# Fitting a minibinder to a DUF86 protein

A protein surface that mixes greasy side chains with charged and polar ones sets a binder two tasks: cover the hydrocarbon closely, and leave each polar group with either water or a partner. The site considered here, on a bacterial DUF86 domain-containing protein, was such a surface, built from helices and adjoining loops.

Target sequence: MSPHDRIRLQHMADAIDAALRFVRGRAPADLETDEMLLFALVRAIEVVGEAASKVTMEGRAAANLPWAAVVGMRNRLVHAYFDINRDILWTTVTESLPQLRRIIGATLASTEDGS

Starting minibinder, 94 residues: SEEEEAEEAEAALTQALMTYHFLGLILVPNVDPKDPDSFKKLVKEIADSIEGNEEYKEVVKEVGEEQLKKDPGDYTAFRKAIKKRMKEAHAASQ

The two are predicted to dock like this:
């Protein structure tokens, strides 16, 4: 896996880690009342999608992720800030991001820089 | 080996659930409760994006048809039904 792809995977992992820190000790209802938390989570997910969009096909073959869906997060969340479904946002952050993080971490640990 | 098959089955479930959550986040704001075709389009796009497991695609389609008859605007119910049915299909394959 290229150094470029490793950097993008690391950026995805870092953004996920930030989102998980932001929700620590929080409840789903906080997305209705804490606008800073809402924007921070949306932004972290957009960073994940942005970094994912720059991973090459070689890098994508190394990590078994739903790449089209992950990349799609960058392109569409920018346009729907206040219309975003908060139940799905909460579930995405608390259930899917940890699984995504685990797969990325395993990929980074099991692969060598190919350049 | 039996261990490799179990790992592949778990990975397929994880992929399907992640696909549903990420696409749901993107697509649900665009569904018009007064236009059943908008909900059908969401269901089709999610199902088409699930790769490598026809059983999970079928779960999305079946739950989508049921949800359309009940309340296509109740995304919490739809999400919970998808998750439950995908986990049941996974368990049955063990």
């Amino acid at each position: 896996m290229s150094p470029h792809d490793r950097i993008r995977l690391q950026h995805m992992a870092d953004a996920i880690d930030a989102a998980l820190r932001f929700v620590r000790g929080r409840a789903p209802a906080d997305l209705e009342t804490d606008e800073m938390l809402l924007f921070a989570l949306v932004r972290a997910i957009e960073v994940v999608g942005e970094a994912a969009s720059k991973v090459t096909m070689e890098g994508r073959a190394a990590a078994n992720l739903p790449w089209a869906a992950v990349v799609g997060m960058r392109n569409r969340l920018v346009h729907a800030y206040f219309d975003i479904n908060r139940d799905i946002l909460w579930t995405t952050v608390t259930e899917s991001l940890p699984q995504l993080r685990r797969i990325i971490g395993a990929t980074l640990a099991s692969t060598e820089d190919g350049s | 080996s039996e261990e490799e098959e179990a790992e592949e089955a778990e990975a397929a479930l994880t992929q399907a659930l992640m696909t549903y959550h990420f696409l749901g986040l993107i697509l649900v704001p665009n569904v018009d409760p007064k236009d059943p075709d908008s909900f059908k389009k969401l269901v089709k796009e999610i199902a088409d994006s699930i790769e490598g497991n026809e059983e999970y695609k079928e779960v999305v389609k079946e739950v989508g048809e049921e949800q359309l008859k009940k309340d296509p605007g109740d995304y919490t119910a739809f999400r919970k039904a998808i998750k439950k049915r995908m986990k049941e299909a996974h368990a049955a394959s063990q």

Every structure and binding outcome here came from computation, not experiment. Each round edited the best design so far, called the parent, and was judged against it. At the start, the binder's first helix supplied most of the interface, with polar contacts from its second and fourth.

## Round 1: F22D

F22D put aspartate in place of the binder's Phe22, which reached from the first helix to the target's Pro66, Ala69, Val70, Met73, Thr92 and Ser96. Predicted binding after the edit was far worse than that of the parent, which was kept. No reliable bound arrangement emerged, probably because a short, charged side chain could not replace a ring in this largely nonpolar pocket.

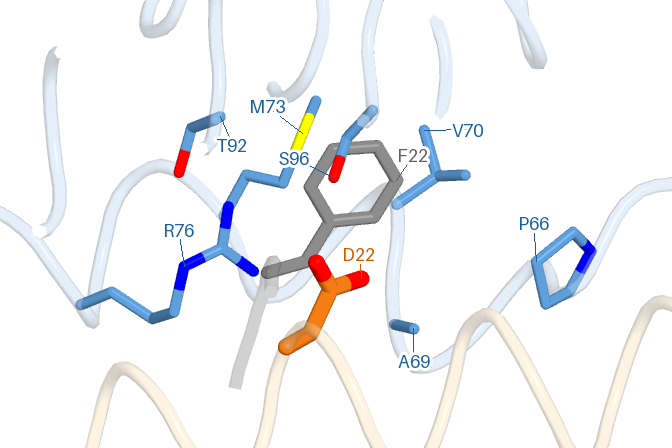
F22D is shown near target Pro66, Val70, Met73 and Ser96, with the old side chain gray, the new one orange and target residues blue. Here and below, any dashes link polar atoms that lie close in one sampled model; some don't hold up in repeat predictions, and the text doesn't count them.

## Round 2: L27A

L27A shortened Leu27, a first-helix residue that only grazed the target's Arg76. The edited binder was predicted to underperform the parent by a wide margin and was dropped. Ala27 still grazed Arg76, and binder Ile26 even gained contact with target Leu77, so the contacts did not explain the loss. Leucine may have supported the binder's own fold.

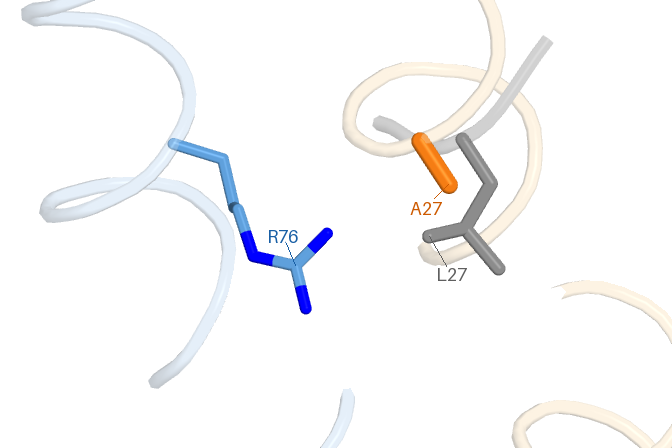
L27A is shown beside target Arg76.

## Round 3: T14L

T14L swapped the first helix's Thr14, which rested against target Gln99, for a larger, nonpolar residue. All told, the variant was predicted to bind more weakly, and the parent stayed. Leu14 still met Gln99, but binder Gln15 lost contact with target Leu65. The added bulk may have nudged this part of the helix.

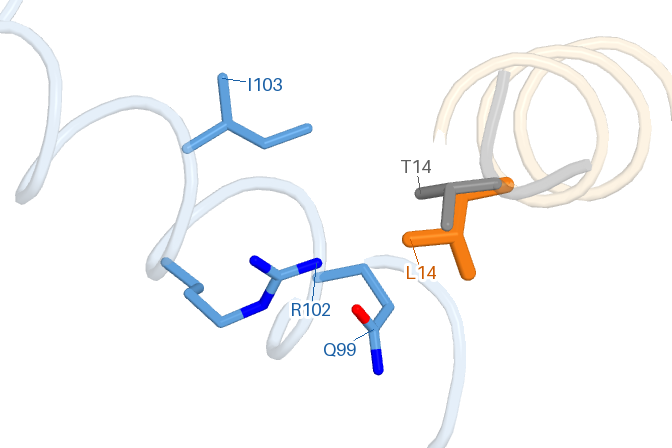
T14L is shown with target Gln99, Arg102 and Ile103.

## Round 4: V28G

V28G removed the side chain of binder Val28, which lay against the target's Asn85 and Ile88 near the first helix's end. Modelled binding was worse than the parent's, so valine remained. Gly28 made no lasting target contact. Binder Tyr75 reached Ile88, while binder Glu45 lost its salt bridge to target Arg76. Lost packing and a looser backbone were both plausible causes.

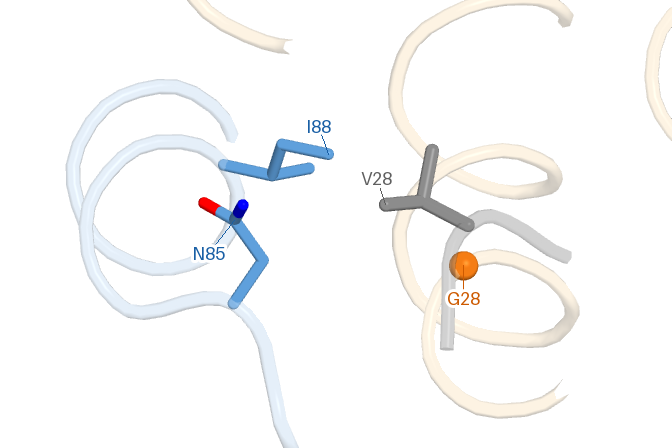
V28G is shown with target Asn85 and Ile88.

## Round 5: E45W/K83Y

E45W/K83Y turned two charged binder residues aromatic. Glu45, on the second helix, had formed a salt bridge with target Arg76, and Lys83, on the fourth, with target Glu95. This binder underperformed the parent in the prediction and was set aside. Trp45 found no steady partner, Tyr83 only brushed Glu95, and binder Gln15 slipped off target Leu65. Lost charge pairing may have mattered, but neither edit could be blamed alone.

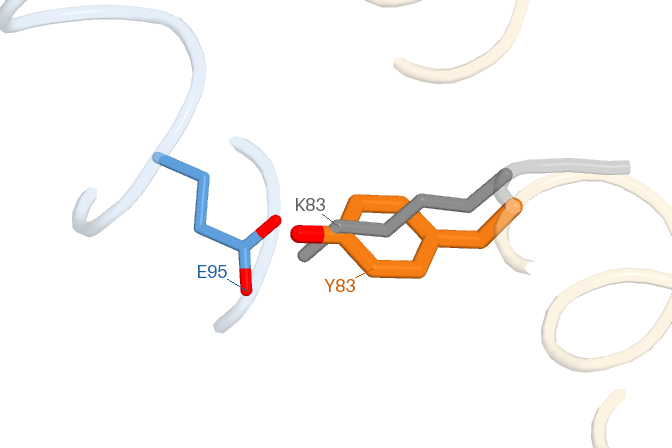
K83Y is shown beside target Glu95.

## Round 6: T14G/F22A

T14G/F22A trimmed both the binder's Thr14, next to target Gln99, and its Phe22, in the pocket around target Val70 and Met73. Overall, the variant was predicted to bind far more weakly and was discarded. It could not be placed on the target with confidence. An emptied pocket seemed the likeliest cause, though the glycine could have contributed.

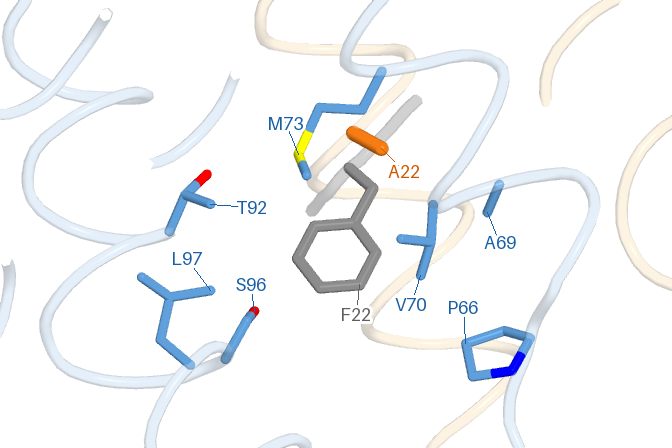
F22A is shown among target Pro66, Ala69, Val70, Met73 and Leu97.

## Round 7: F22Y

F22Y added a hydroxyl to the binder's Phe22 ring, which sat among target residues including Val70, Met73 and Thr92. Computed binding was far worse than the parent's, so phenylalanine stayed. Again, no trustworthy complex emerged. The pocket probably lacked the room or the hydrogen-bonding partner that a buried hydroxyl needs.

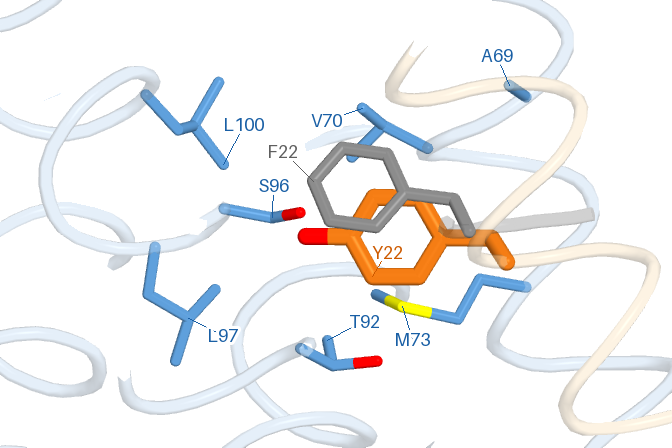
F22Y is shown among target Val70, Met73, Thr92, Leu97 and Leu100.

## Round 8: S49G

S49G removed the side chain of Ser49, on the binder's second helix, which had no steady contact with the target. The binder with S49G was predicted to outbind the parent and became the new parent. Gly49 made no steady contact either, and the salt bridge from binder Glu45 to target Arg76 disappeared, suggesting that it was dispensable. The contacts left the gain unexplained; the binder's helices may have settled differently.

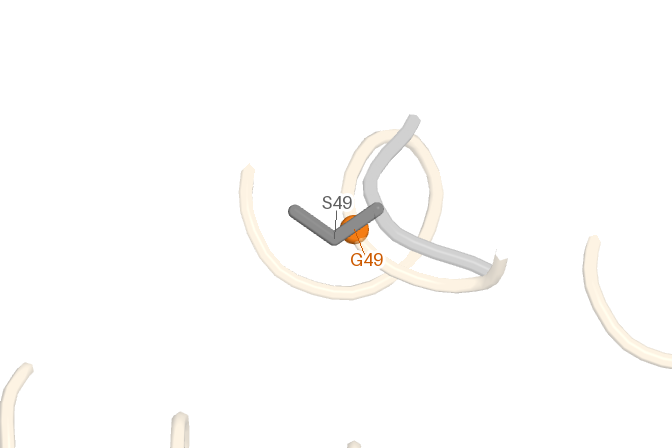
S49G is shown with no target residue close enough to draw.

## Round 9: T76H

T76H replaced the fourth helix's Thr76, which both touched target Asp87 and hydrogen-bonded to it. All told, the variant was expected to bind far more weakly, and it was not kept. His76 retained a hydrogen bond but lost the close packing, and binder Pro29 parted from target Ala80. The larger ring may have disturbed how the binder sat.

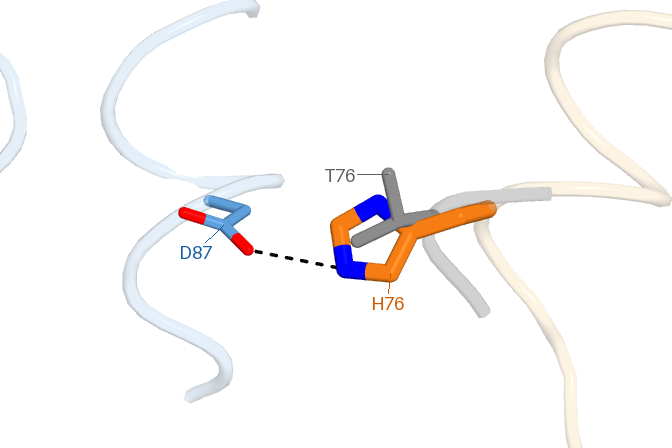
T76H is shown beside target Asp87.

## Round 10: L27I

L27I exchanged binder Leu27, still only skimming target Arg76, for its isomer. Predicted binding was worse than that of the parent, which stood. Ile27 had no steady target contact, and binder Thr76 lost its packing against target Asp87. Together with the alanine result, this suggested that leucine's particular shape mattered, perhaps within the binder itself.

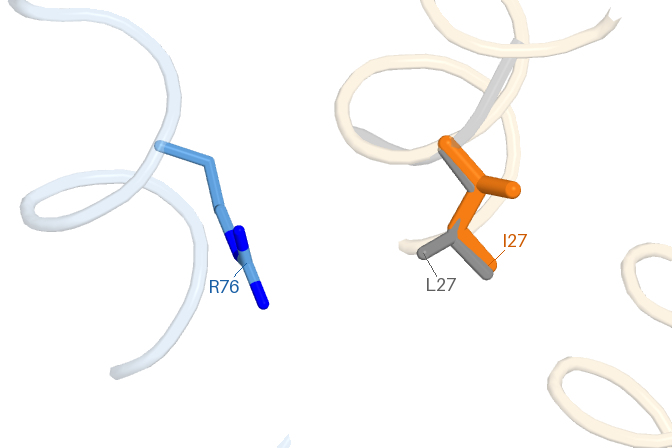
L27I is shown beside target Arg76.

## Round 11: Q15L

Q15L altered the first helix's Gln15, which hydrogen-bonded to the backbone of target Asn64 and lay against that residue and Leu65. The edited binder roughly matched the parent in predicted binding and was not carried forward. Leu15 gave up the hydrogen bond but touched the target's Asn64, Leu65 and Pro66. Broader packing along this loop apparently made up the difference.

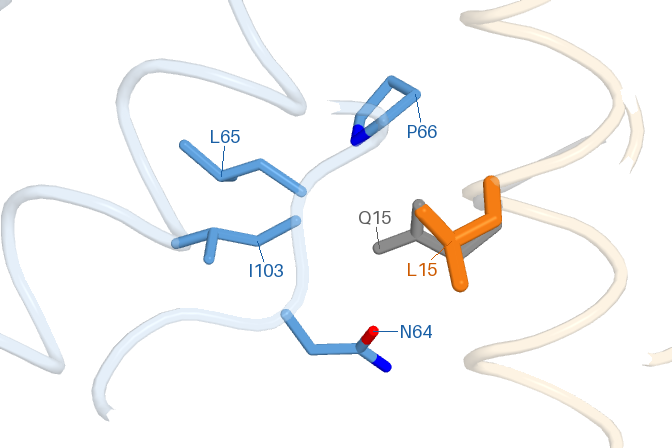
Q15L is shown with target Asn64, Leu65, Pro66 and Ile103.

## Round 12: L17H/G24M

L17H/G24M changed two first-helix residues at the margins of the interface: Leu17 just reached target Ser96, and Gly24 just reached target Ile88. Taken together, the edits gave stronger predicted binding, and both passed into the new parent.

His17 remained marginal, whereas Met24 settled against Ile88, as did binder Tyr75. The binder's His21 and Thr76 lost packing with target Thr92 and Asp87 respectively, and its Arg79 lost a salt bridge to Asp87. Covering the nonpolar Ile88 was a plausible benefit, but this round alone could not separate the edits.

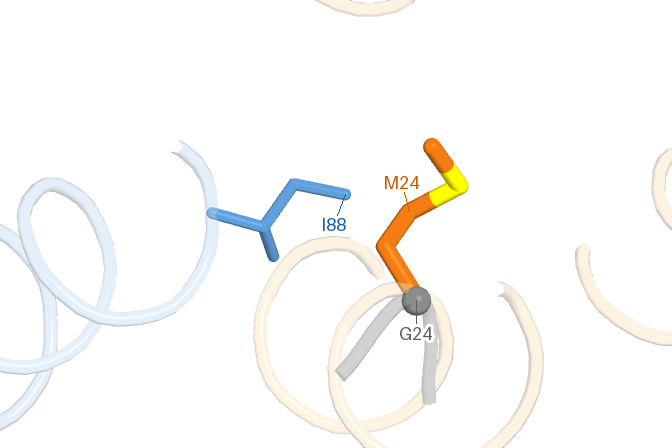
G24M is shown beside target Ile88.

## Round 13: M18I

M18I put a branched side chain in place of the first helix's Met18, which contacted the target's Pro66, Ser96, Gln99 and Leu100. Computed binding was on par with the parent's, so methionine stayed. Ile18 kept the same partners. Nearby, the binder's Gln15, Thr19 and His21 gained contacts while its Phe22 and Leu23 lost some, changes that seemingly cancelled out.

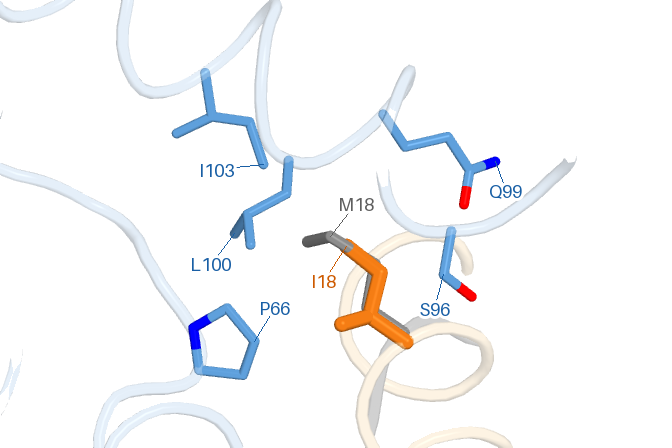
M18I is shown with target Pro66, Ser96, Gln99, Leu100 and Ile103.

## Round 14: A12E

A12E introduced a negative charge at Ala12, a first-helix position without steady target contact. The binder with A12E was predicted to match the parent, more or less, and the parent was retained. Glu12 found no target partner either, probably because it faced the solvent.

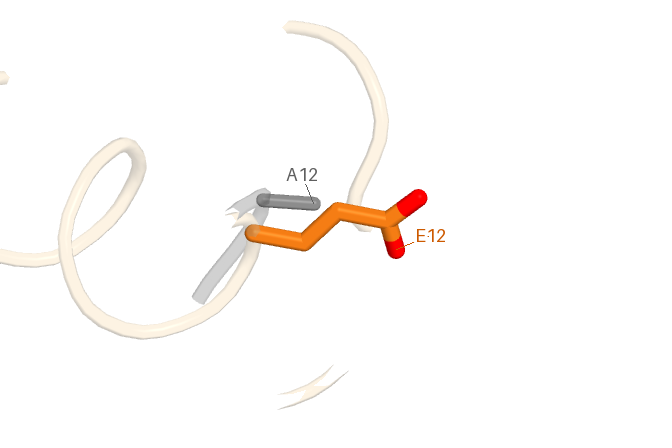
A12E is shown with no target residue near enough to appear.

## Round 15: F22W

F22W enlarged binder Phe22, whose pocket in this parent also included the target's Leu97 and Leu100. All told, the variant was predicted to bind far more weakly and was rejected.

Trp22 reached target Ile45 and hydrogen-bonded to Ser96, but lost Pro66. Binder Leu25 lost its own contact with Ile45, binder Gln15 shifted its hydrogen bond from the backbone of target Asn64 to that of Leu65, and binder Met18 gained contacts. The bigger ring probably fitted only by displacing its neighbours.

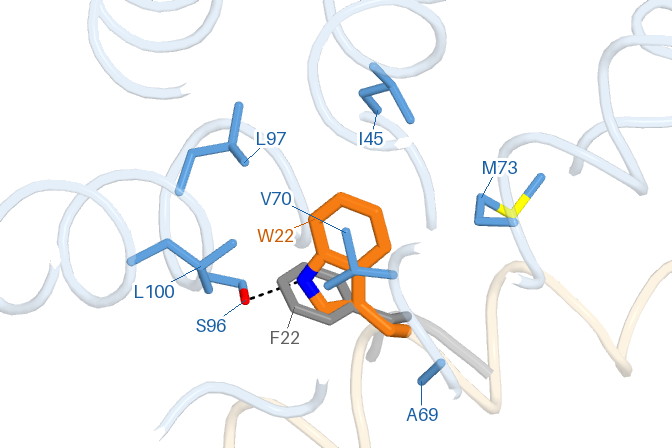
F22W is shown among target Ile45, Val70, Met73, Ser96 and Leu100.

## Round 16: H17L

H17L restored leucine at binder position 17, where histidine made only glancing contact with target Ser96. Predicted binding was better than the parent's, and the edit was kept. Leu17 was just as marginal, but the binder's Thr76 formed a hydrogen bond with target Asp87 and its Arg79 regained the salt bridge there, while its Tyr75 left target Ile88.

Leucine, which favors helices, may have helped by steadying the binder. The reversal also indicated that G24M had driven the gain in round 12.

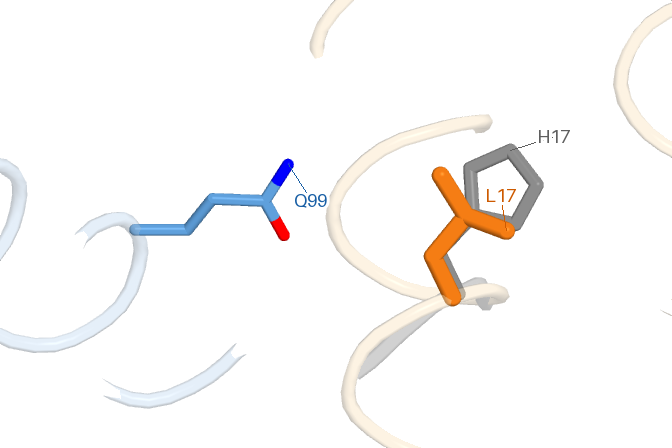
H17L is shown near target Gln99.

## What this target wants from a binder

The best design of the series came from round 16. It carried G24M/S49G and was predicted to bind far better than the start.

Final sequence: SEEEEAEEAEAALTQALMTYHFLMLILVPNVDPKDPDSFKKLVKEIADGIEGNEEYKEVVKEVGEEQLKKDPGDYTAFRKAIKKRMKEAHAASQ

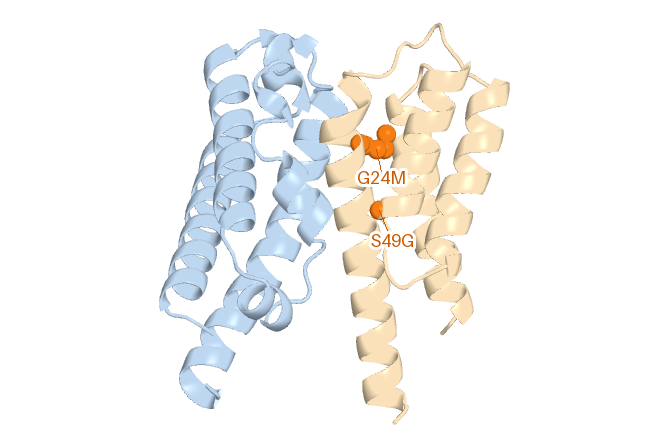
The final complex is shown with the target pale blue, the binder pale orange and the side chains that differ from the start as orange spheres.

The predictions favored a nonpolar face on the binder's first helix, centred on phenylalanine at position 22. Aspartate, tyrosine and tryptophan all fared far worse there, as did alanine when paired with T14G. Around it, the binder's Met18, Leu25 and Ile26 extended the packing, while Met24 and Val28 covered target Ile88, each doing better than glycine. Position 18 also accepted isoleucine, position 15 glutamine or leucine, and position 12 alanine or glutamate.

The favored design also kept polar links from binder His21 to target Ser96, from binder Thr76 and Arg79 to target Asp87, and from binder Lys83 to target Glu95. The predictions argued against histidine at 76, leucine at 14, and the paired aromatic replacements at 45 and 83. They also preferred the binder's Leu17, Leu27 and Gly49 to the alternatives tried, although these residues touched the target little or not at all.